# A helical minibinder against the exodeoxyribonuclease 7 small subunit

The starting design is a 70-residue minibinder with two helices, and the prediction finds no dependable way to seat it on its target, the small subunit of bacterial exodeoxyribonuclease 7. All structures and outcomes described here are computed, not measured.

Target sequence: MPKSTRFEDALGELESIVKSLESGDPSLEQSLEQFERGVSLARFCQQSLKEAEQKVQILMDDKDVETLEAFDESSE

Starting binder: SSEKNIKKLKELIKIYDKVQKLAKKEAKKVKEEVNSEGSSVSEIRKGFAKILKIKLISIIIKAMIISIQQ

This is the structural model for those sequences.
């Protein structure tokens, strides 16, 4: 399953949890459970973004390496 | 457009740093409220919502930063 789809689903669920907590409907125990879920979702999103950020840096470096590969691949 | 993107990126990074600091401050505040004699459930719930909202904003900003870098 694509990570971007799971990332968007996690953001949606996180937003829903925020709205639920703001509504005042959950009990204290339900609020703790939703908060724990929200923290887990946020952690997943943050990790997904960290991985995406690392890929962007690699792609930027690959463009520089690709240019170097056109002239002098690894042998220089 | 490249210069516009760089300016936008710098601005977003500044906002991201501020949001991260705010998230830490709010998390500390809520931990103290939870550990104290359980005052209002409403106040604790509002604190949870605020922490998650700040984290959500931080995630969105980080995603925008990465999108501009692409």
């Amino acid at each position: 399953m694509p990570k971007s789809t799971r990332f968007e689903d996690a953001l949606g669920e996180l937003e829903s949890i925020v709205k639920s907590l703001e509504s005042g409907d959950p009990s204290l125990e339900q609020s703790l459970e939703q908060f724990e879920r929200g923290v887990s979702l946020a952690r997943f999103c943050q990790q997904s973004l960290k991985e995406a950020e690392q890929k962007v840096q690699i792609l930027m470096d690959d463009k520089d390496v690709e240019t170097l590969e056109a002239f002098d691949e690894s042998s220089e | 457009s490249s210069e516009k993107n760089i300016k936008k990126l710098k601005e977003l990074i500044k906002i991201y740093d501020k949001v991260q600091k705010l998230a830490k401050k709010e998390a500390k505040k809520v931990k103290e409220e939870v550990n104290s004699e359980g005052s209002s459930v409403s106040e604790i719930r509002k604190g949870f919502a605020k922490i998650l909202k700040i984290k959500l904003i931080s995630i969105i900003i980080k995603a925008m930063i990465i999108s501009i870098q692409q």

Each round makes one or more substitutions in the parent sequence, meaning the best design so far, and is judged against it.

## The binder's second helix

Round 1 makes R45L, and the result is a predicted loss. Leucine replaces a long, positively charged side chain with a shorter hydrophobic one, which generally pays only if it has a nonpolar surface to rest against. Neither version has a reliable placement on the target, so contacts cannot explain the loss.

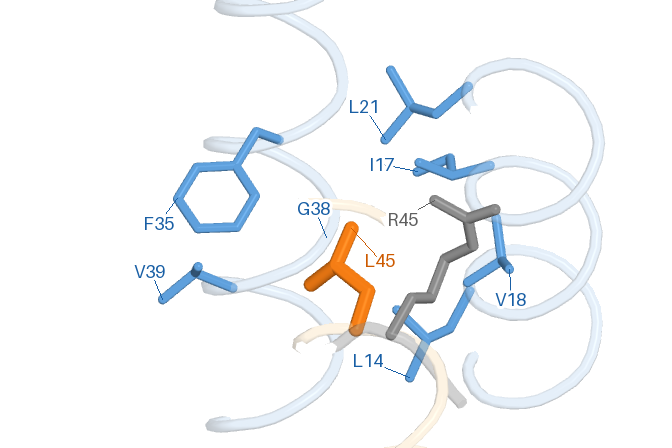
R45L with the old binder laid onto the new pose, showing the old side chain in gray, the new one in orange and target residues, including L14, V18, L21 and F35, in blue. Dashes in these pictures mark polar contacts in a single prediction; the text goes by what most predictions agree on, which may be fewer bonds.

In round 2, the L52R variant is predicted to bind more weakly. This is the opposite exchange, putting a charge where a hydrophobic side chain stood. The binder may be losing some useful nonpolar surface, although its position remains too uncertain to tell.

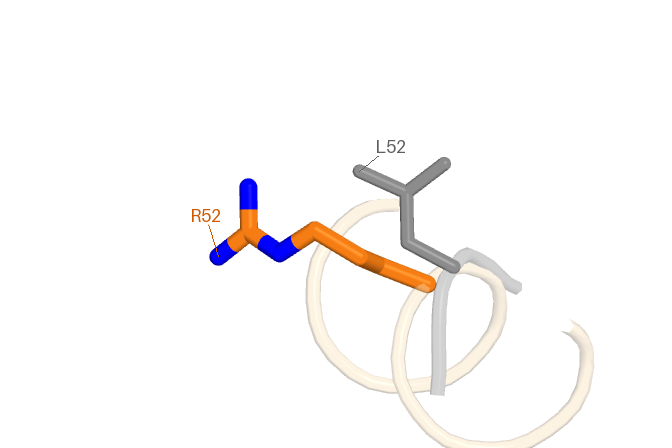
L52R with the old binder laid onto the new pose and no target residue near enough to draw.

Round 3 tries K53D, and predicted affinity is essentially unchanged. The charge flips from positive to negative, but neither side chain has an identifiable partner on the target. A neutral result in a binder with no settled position says little about what that site prefers, and K53 stays.

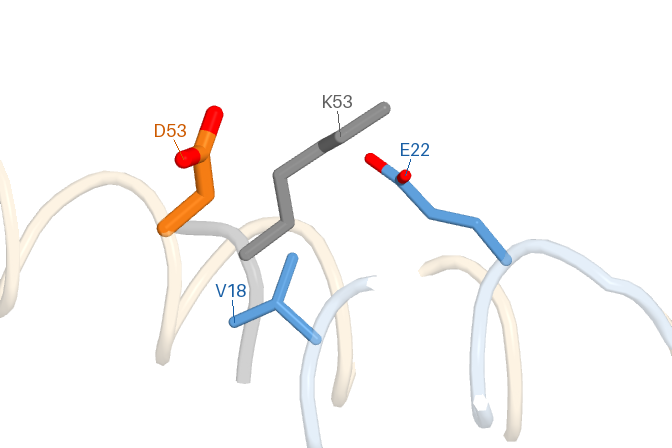
K53D beside target V18 and E22.

Round 4 combines R45Y, K53F and Q70Y, and is inferior by the score. Aromatic rings replace two positive charges on helix 2 and the glutamine at the binder's tail. The added bulk produces no defined interface, and the loss cannot be assigned to any one substitution.

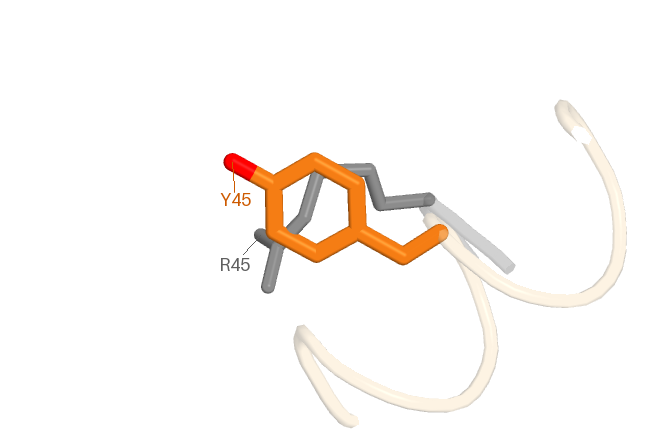
R45Y, with the old binder overlaid on the new pose and no target residue within drawing range.

With I44H, R45M and K53S in round 5, predicted affinity decreases. Position 44 becomes more polar, while positions 45 and 53 give up their charges. The placement is again unresolved, leaving no contacts with which to separate these effects.

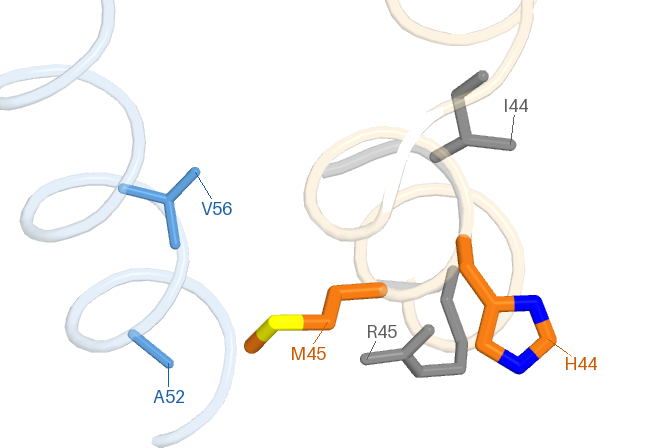
R45M and I44H with target A52 and V56, the old binder laid onto the new pose.

Round 6 introduces A49P and gives a predicted loss. Alanine suits a helix well, whereas proline lacks the backbone amide hydrogen that helical hydrogen bonding needs. Distortion of helix 2 is a plausible cause, inferred from chemistry alone.

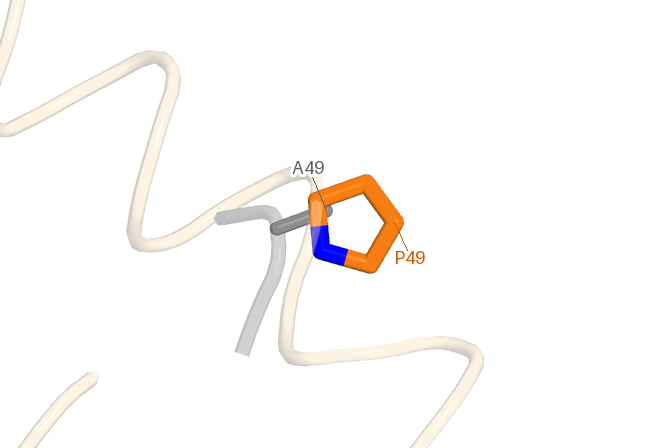
A49P with the old binder superimposed on the new pose and no target residue close enough to show.

The I59Y variant of round 7 is predicted to bind more weakly. A branched aliphatic side chain gives way to a larger ring with a polar hydroxyl, which may be harder to accommodate, though there is no trustworthy complex in which to check. The starting design is still the parent sequence.

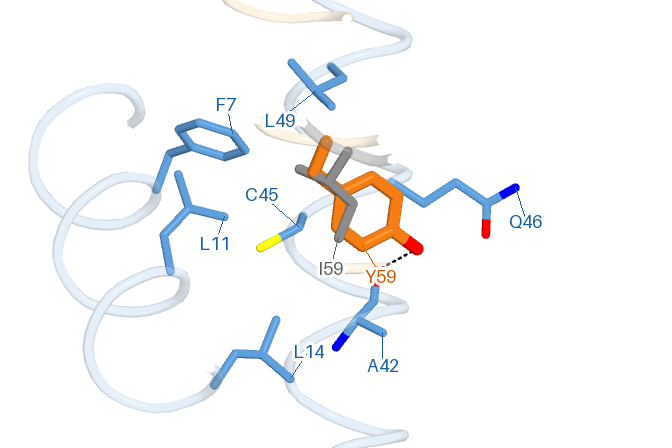
I59Y among target F7, L11, L14, A42, C45, Q46 and L49.

## The end of the binder's first helix

Round 8 makes V34L, and predicted affinity increases. The binder now takes up a defined position, with helix 2 lying against the target. Yet L34 itself makes no consistent contact with the target, so direct interactions do not explain the gain. Leucine favors a helix more than the beta-branched valine does, and it may steady helix 1 or its packing against helix 2. V34L is carried forward.

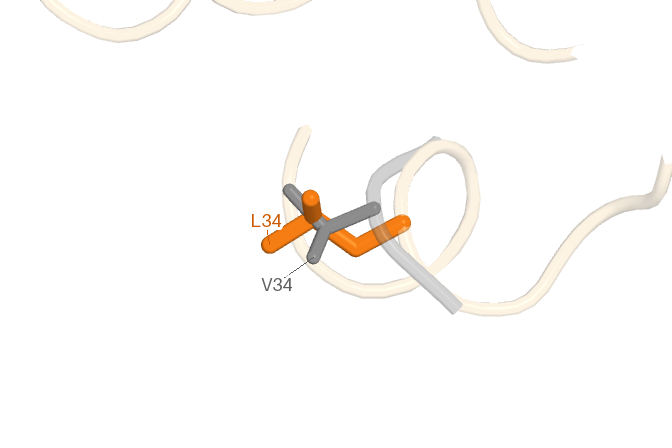
V34L, with the old binder laid onto the new pose and no target residue near enough to appear.

## The middle of the second helix

Round 9 brings together A49R, K53N and Q69E, for a large predicted loss. In the parent sequence, binder A49 rests on target L21, binder K53 lies across target V18 and forms a salt bridge with E22, and binder Q69 meets target V56. The variant can no longer be placed reliably. Arginine may crowd the space that alanine fits, and the short, neutral asparagine cannot keep the salt bridge, but the three substitutions are not tested separately.

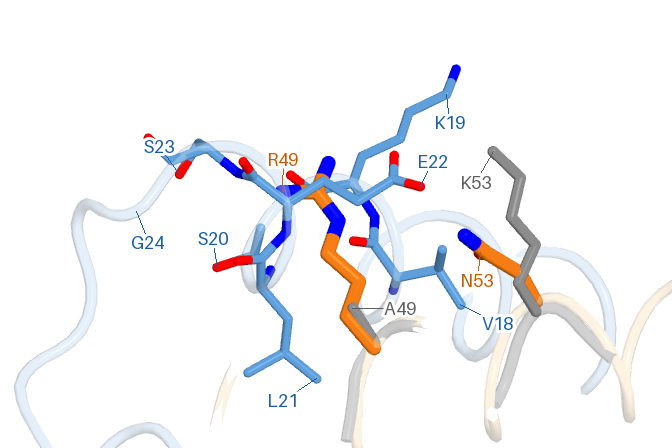
A49R and K53N near target V18, L21 and E22, with the variant laid onto the earlier design's pose.

In round 10, L52T is predicted to bind far more weakly. Binder L52 sits in a nonpolar patch formed by target L14, F35, G38 and V39, where the glycine's lack of a side chain leaves room for it. With threonine, the defined binding arrangement disappears. Threonine is shorter, polar and less suited to a helix, so it probably fills the patch poorly. The earlier loss with L52R also fits a need for a hydrophobic residue here.

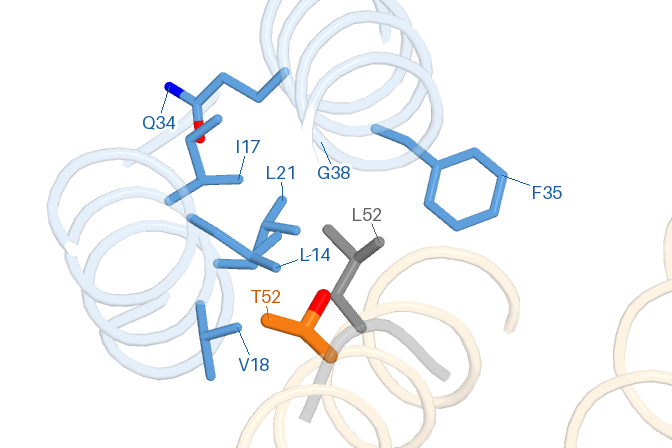
L52T with target residues including L14, F35 and G38, the variant overlaid on the earlier design's pose.

Round 11 tests A49D, and predicted affinity decreases sharply. Alanine's methyl group lies against target L21, whereas the aspartate variant has no settled position. A carboxylate here would probably be partly buried against that leucine and repelled by the neighboring target E22. Together with the proline and arginine variants, this suggests that position 49 needs something small, uncharged and comfortable in a helix.

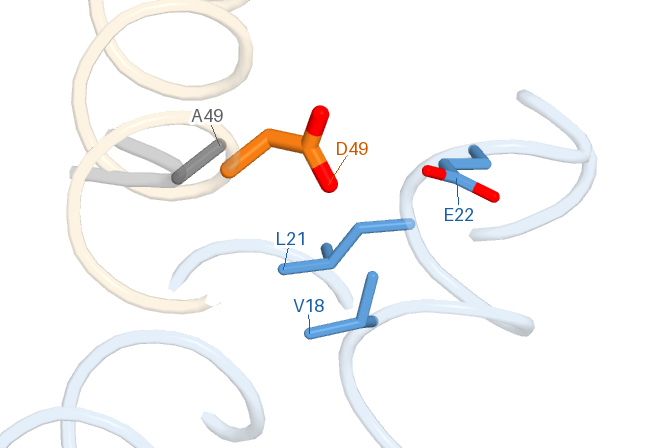
A49D next to target V18, L21 and E22.

Round 12 makes K53R, which brings a large predicted gain. Like lysine, arginine lies on target V18 and pairs with E22, and binder A49 now touches target E22 as well. The contacts change little for so large an effect. One possible reason is that arginine's longer reach and flat guanidinium group give better hydrogen-bonding geometry with the carboxylate. K53R joins V34L in the parent sequence.

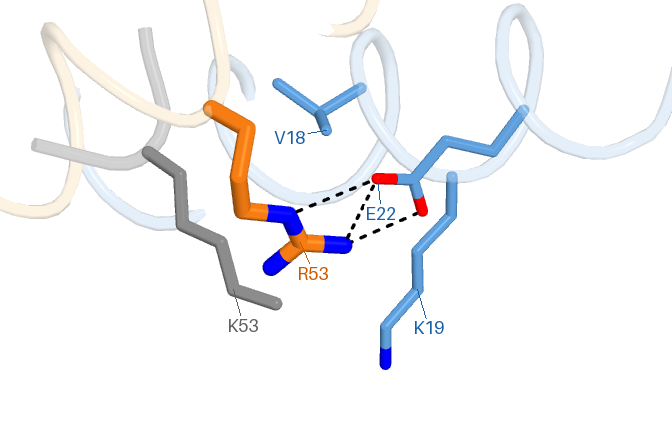
K53R alongside target V18, K19 and E22.

R53E, in round 13, is far inferior by the score. The arginine that covers target V18 and pairs with E22 becomes an acid, and the prediction no longer settles on a complex. Replacing attraction to E22 with repulsion is the likely cause. The similar reversal K53D makes no difference in round 3, presumably because the starting design has no established salt bridge to lose. R53 is retained.

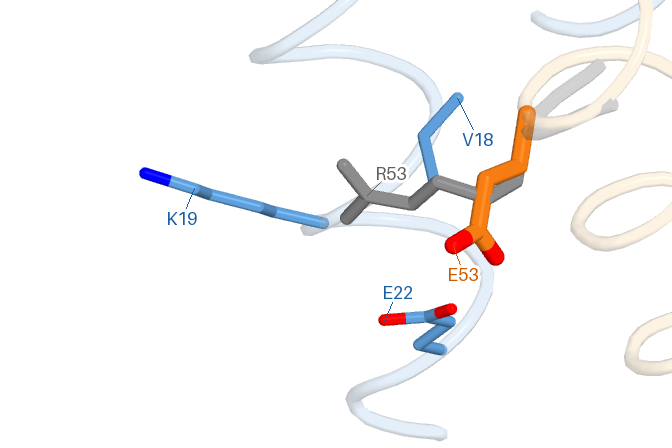
R53E with target V18, K19 and E22.

## The two ends of the second helix

Round 14 combines V41A, M64E and Q69M, and the variant is predicted to bind more tightly. At one end of the helix, A41 keeps valine's contact with target L28, while binder I44 gains a contact with L28 and binder R45 gains one with target S31. The smaller alanine may let this end settle closer.

At the other end, Q69 only grazes target V56 in the parent sequence, whereas M69 lies against both V56 and M60 of the target, a nonpolar pair well matched to methionine. Position 64 has no lasting contact with the target before or after, and glutamate may simply suit an outward-facing site. No single substitution can take the credit, and all three are carried forward.

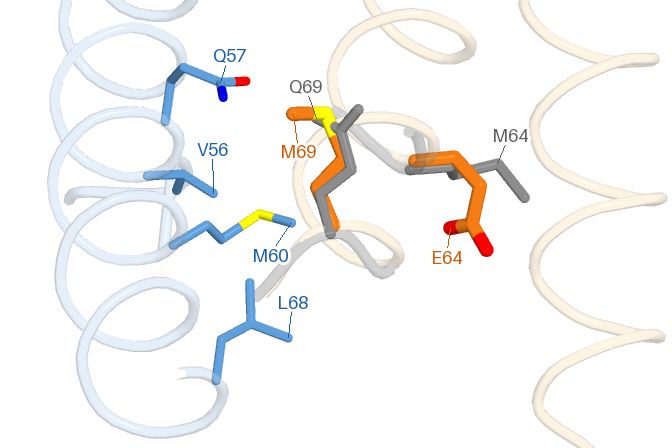
Q69M and M64E with target V56, Q57, M60 and L68.

## The surface around target F35

In round 15, I51A yields a predicted gain. Isoleucine presses against target F35, while alanine only brushes it. The binder shifts, bringing V30 of helix 1 onto F35, and binder L52 loses its contact with target L14. Removing bulk may allow the two helices to sit better around the aromatic ring, which illustrates that a side chain touching the target is not necessarily helping. I51A enters the parent sequence.

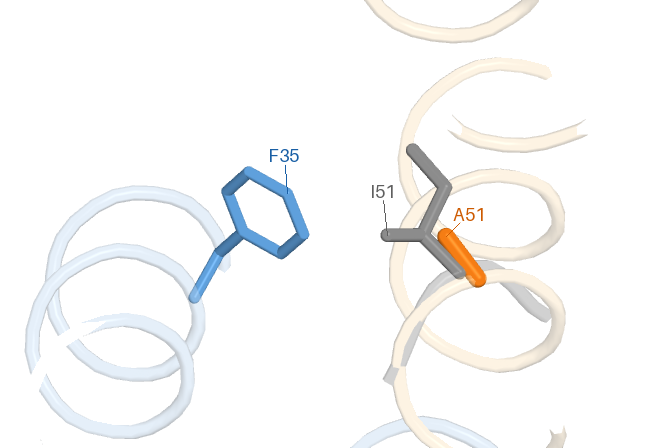
I51A beside target F35.

Round 16 makes R45Y, L52M and S67V, and predicted affinity decreases steeply. Binder R45 touches target G24 in the parent sequence, whereas Y45 lies against target S27, L28 and S31 and hydrogen-bonds to the backbone of S27 and L28. M52 keeps leucine's contacts with target F35 and G38, gives up V39 and reaches L14 and V18. Position 67 makes no persistent contact in either form.

Locally these interactions look attractive, but binder V30 comes off target F35, binder I44 off target L28, and binder A63 off target L49. The new side chains may improve their own fit while levering the rest of the binder out of place, although which one is responsible is unknown. None is kept.

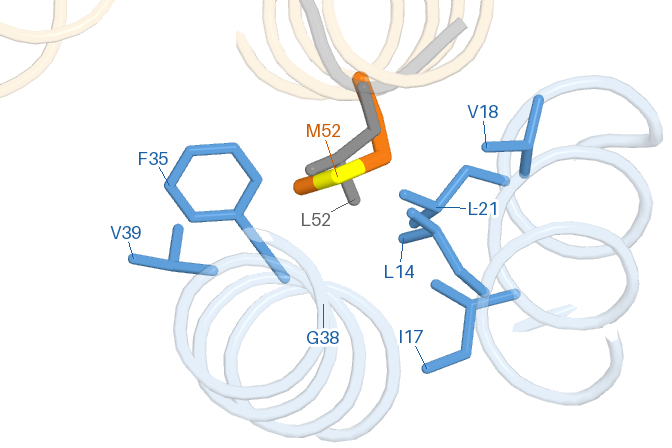
L52M among target L14, I17, V18, L21, F35, G38 and V39.

## The interface as a whole

The best design overall is the one from round 15, carrying V34L, V41A, I51A, K53R, M64E and Q69M. It is predicted to bind far more tightly than the starting design, and its interface is modelled with confidence.

Final binder: SSEKNIKKLKELIKIYDKVQKLAKKEAKKVKEELNSEGSSASEIRKGFAKALRIKLISIIIKAEIISIMQ

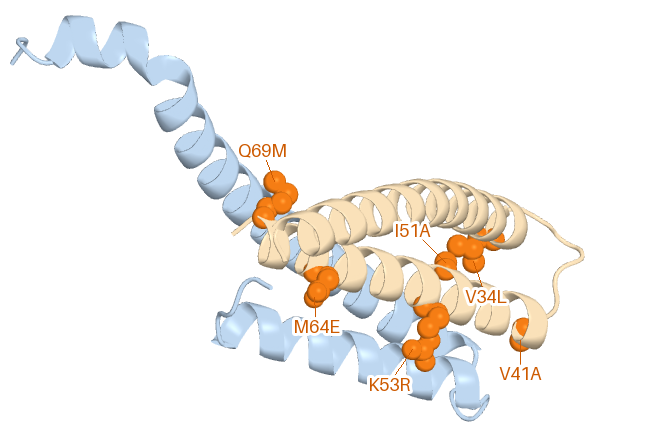
The whole final complex, with the target in pale blue, the binder in pale orange and the side chains that differ from the start as orange spheres.

The predictions favor a long, mostly hydrophobic stripe on binder helix 2. It begins with A41 and I44 on target L28, followed by F48 on target S31, L32 and F35, and L52 on target F35, G38 and V39. It continues with L56 on target L11, L14 and E15, and I59 on target F7, A42, C45 and Q46. It ends with A63 on target L49, I66 on target L49, A52 and E53, and M69 on target V56. Binder V30 adds support from helix 1, and binder R45 touches the target loop at G24.

Beside this stripe, the modelled interface pairs positive side chains with the target's glutamates: binder R53 with E22, where arginine is strongly preferred to lysine, and binder K62 with E53. Positions 30, 48, 56, 62, 63 and 66 of the binder are never varied, so their roles rest on modelled contacts alone.

Among the binder positions tested, the predictions favor alanine at 49 and 51, leucine at 52, isoleucine over tyrosine at 59, arginine at 45, and leucine at 34, away from the interface. They disfavor proline or a charge at 49, a polar or charged residue at 52, an acid at 53 facing target E22, and combinations that add local contacts at the expense of the fit along the rest of the binder.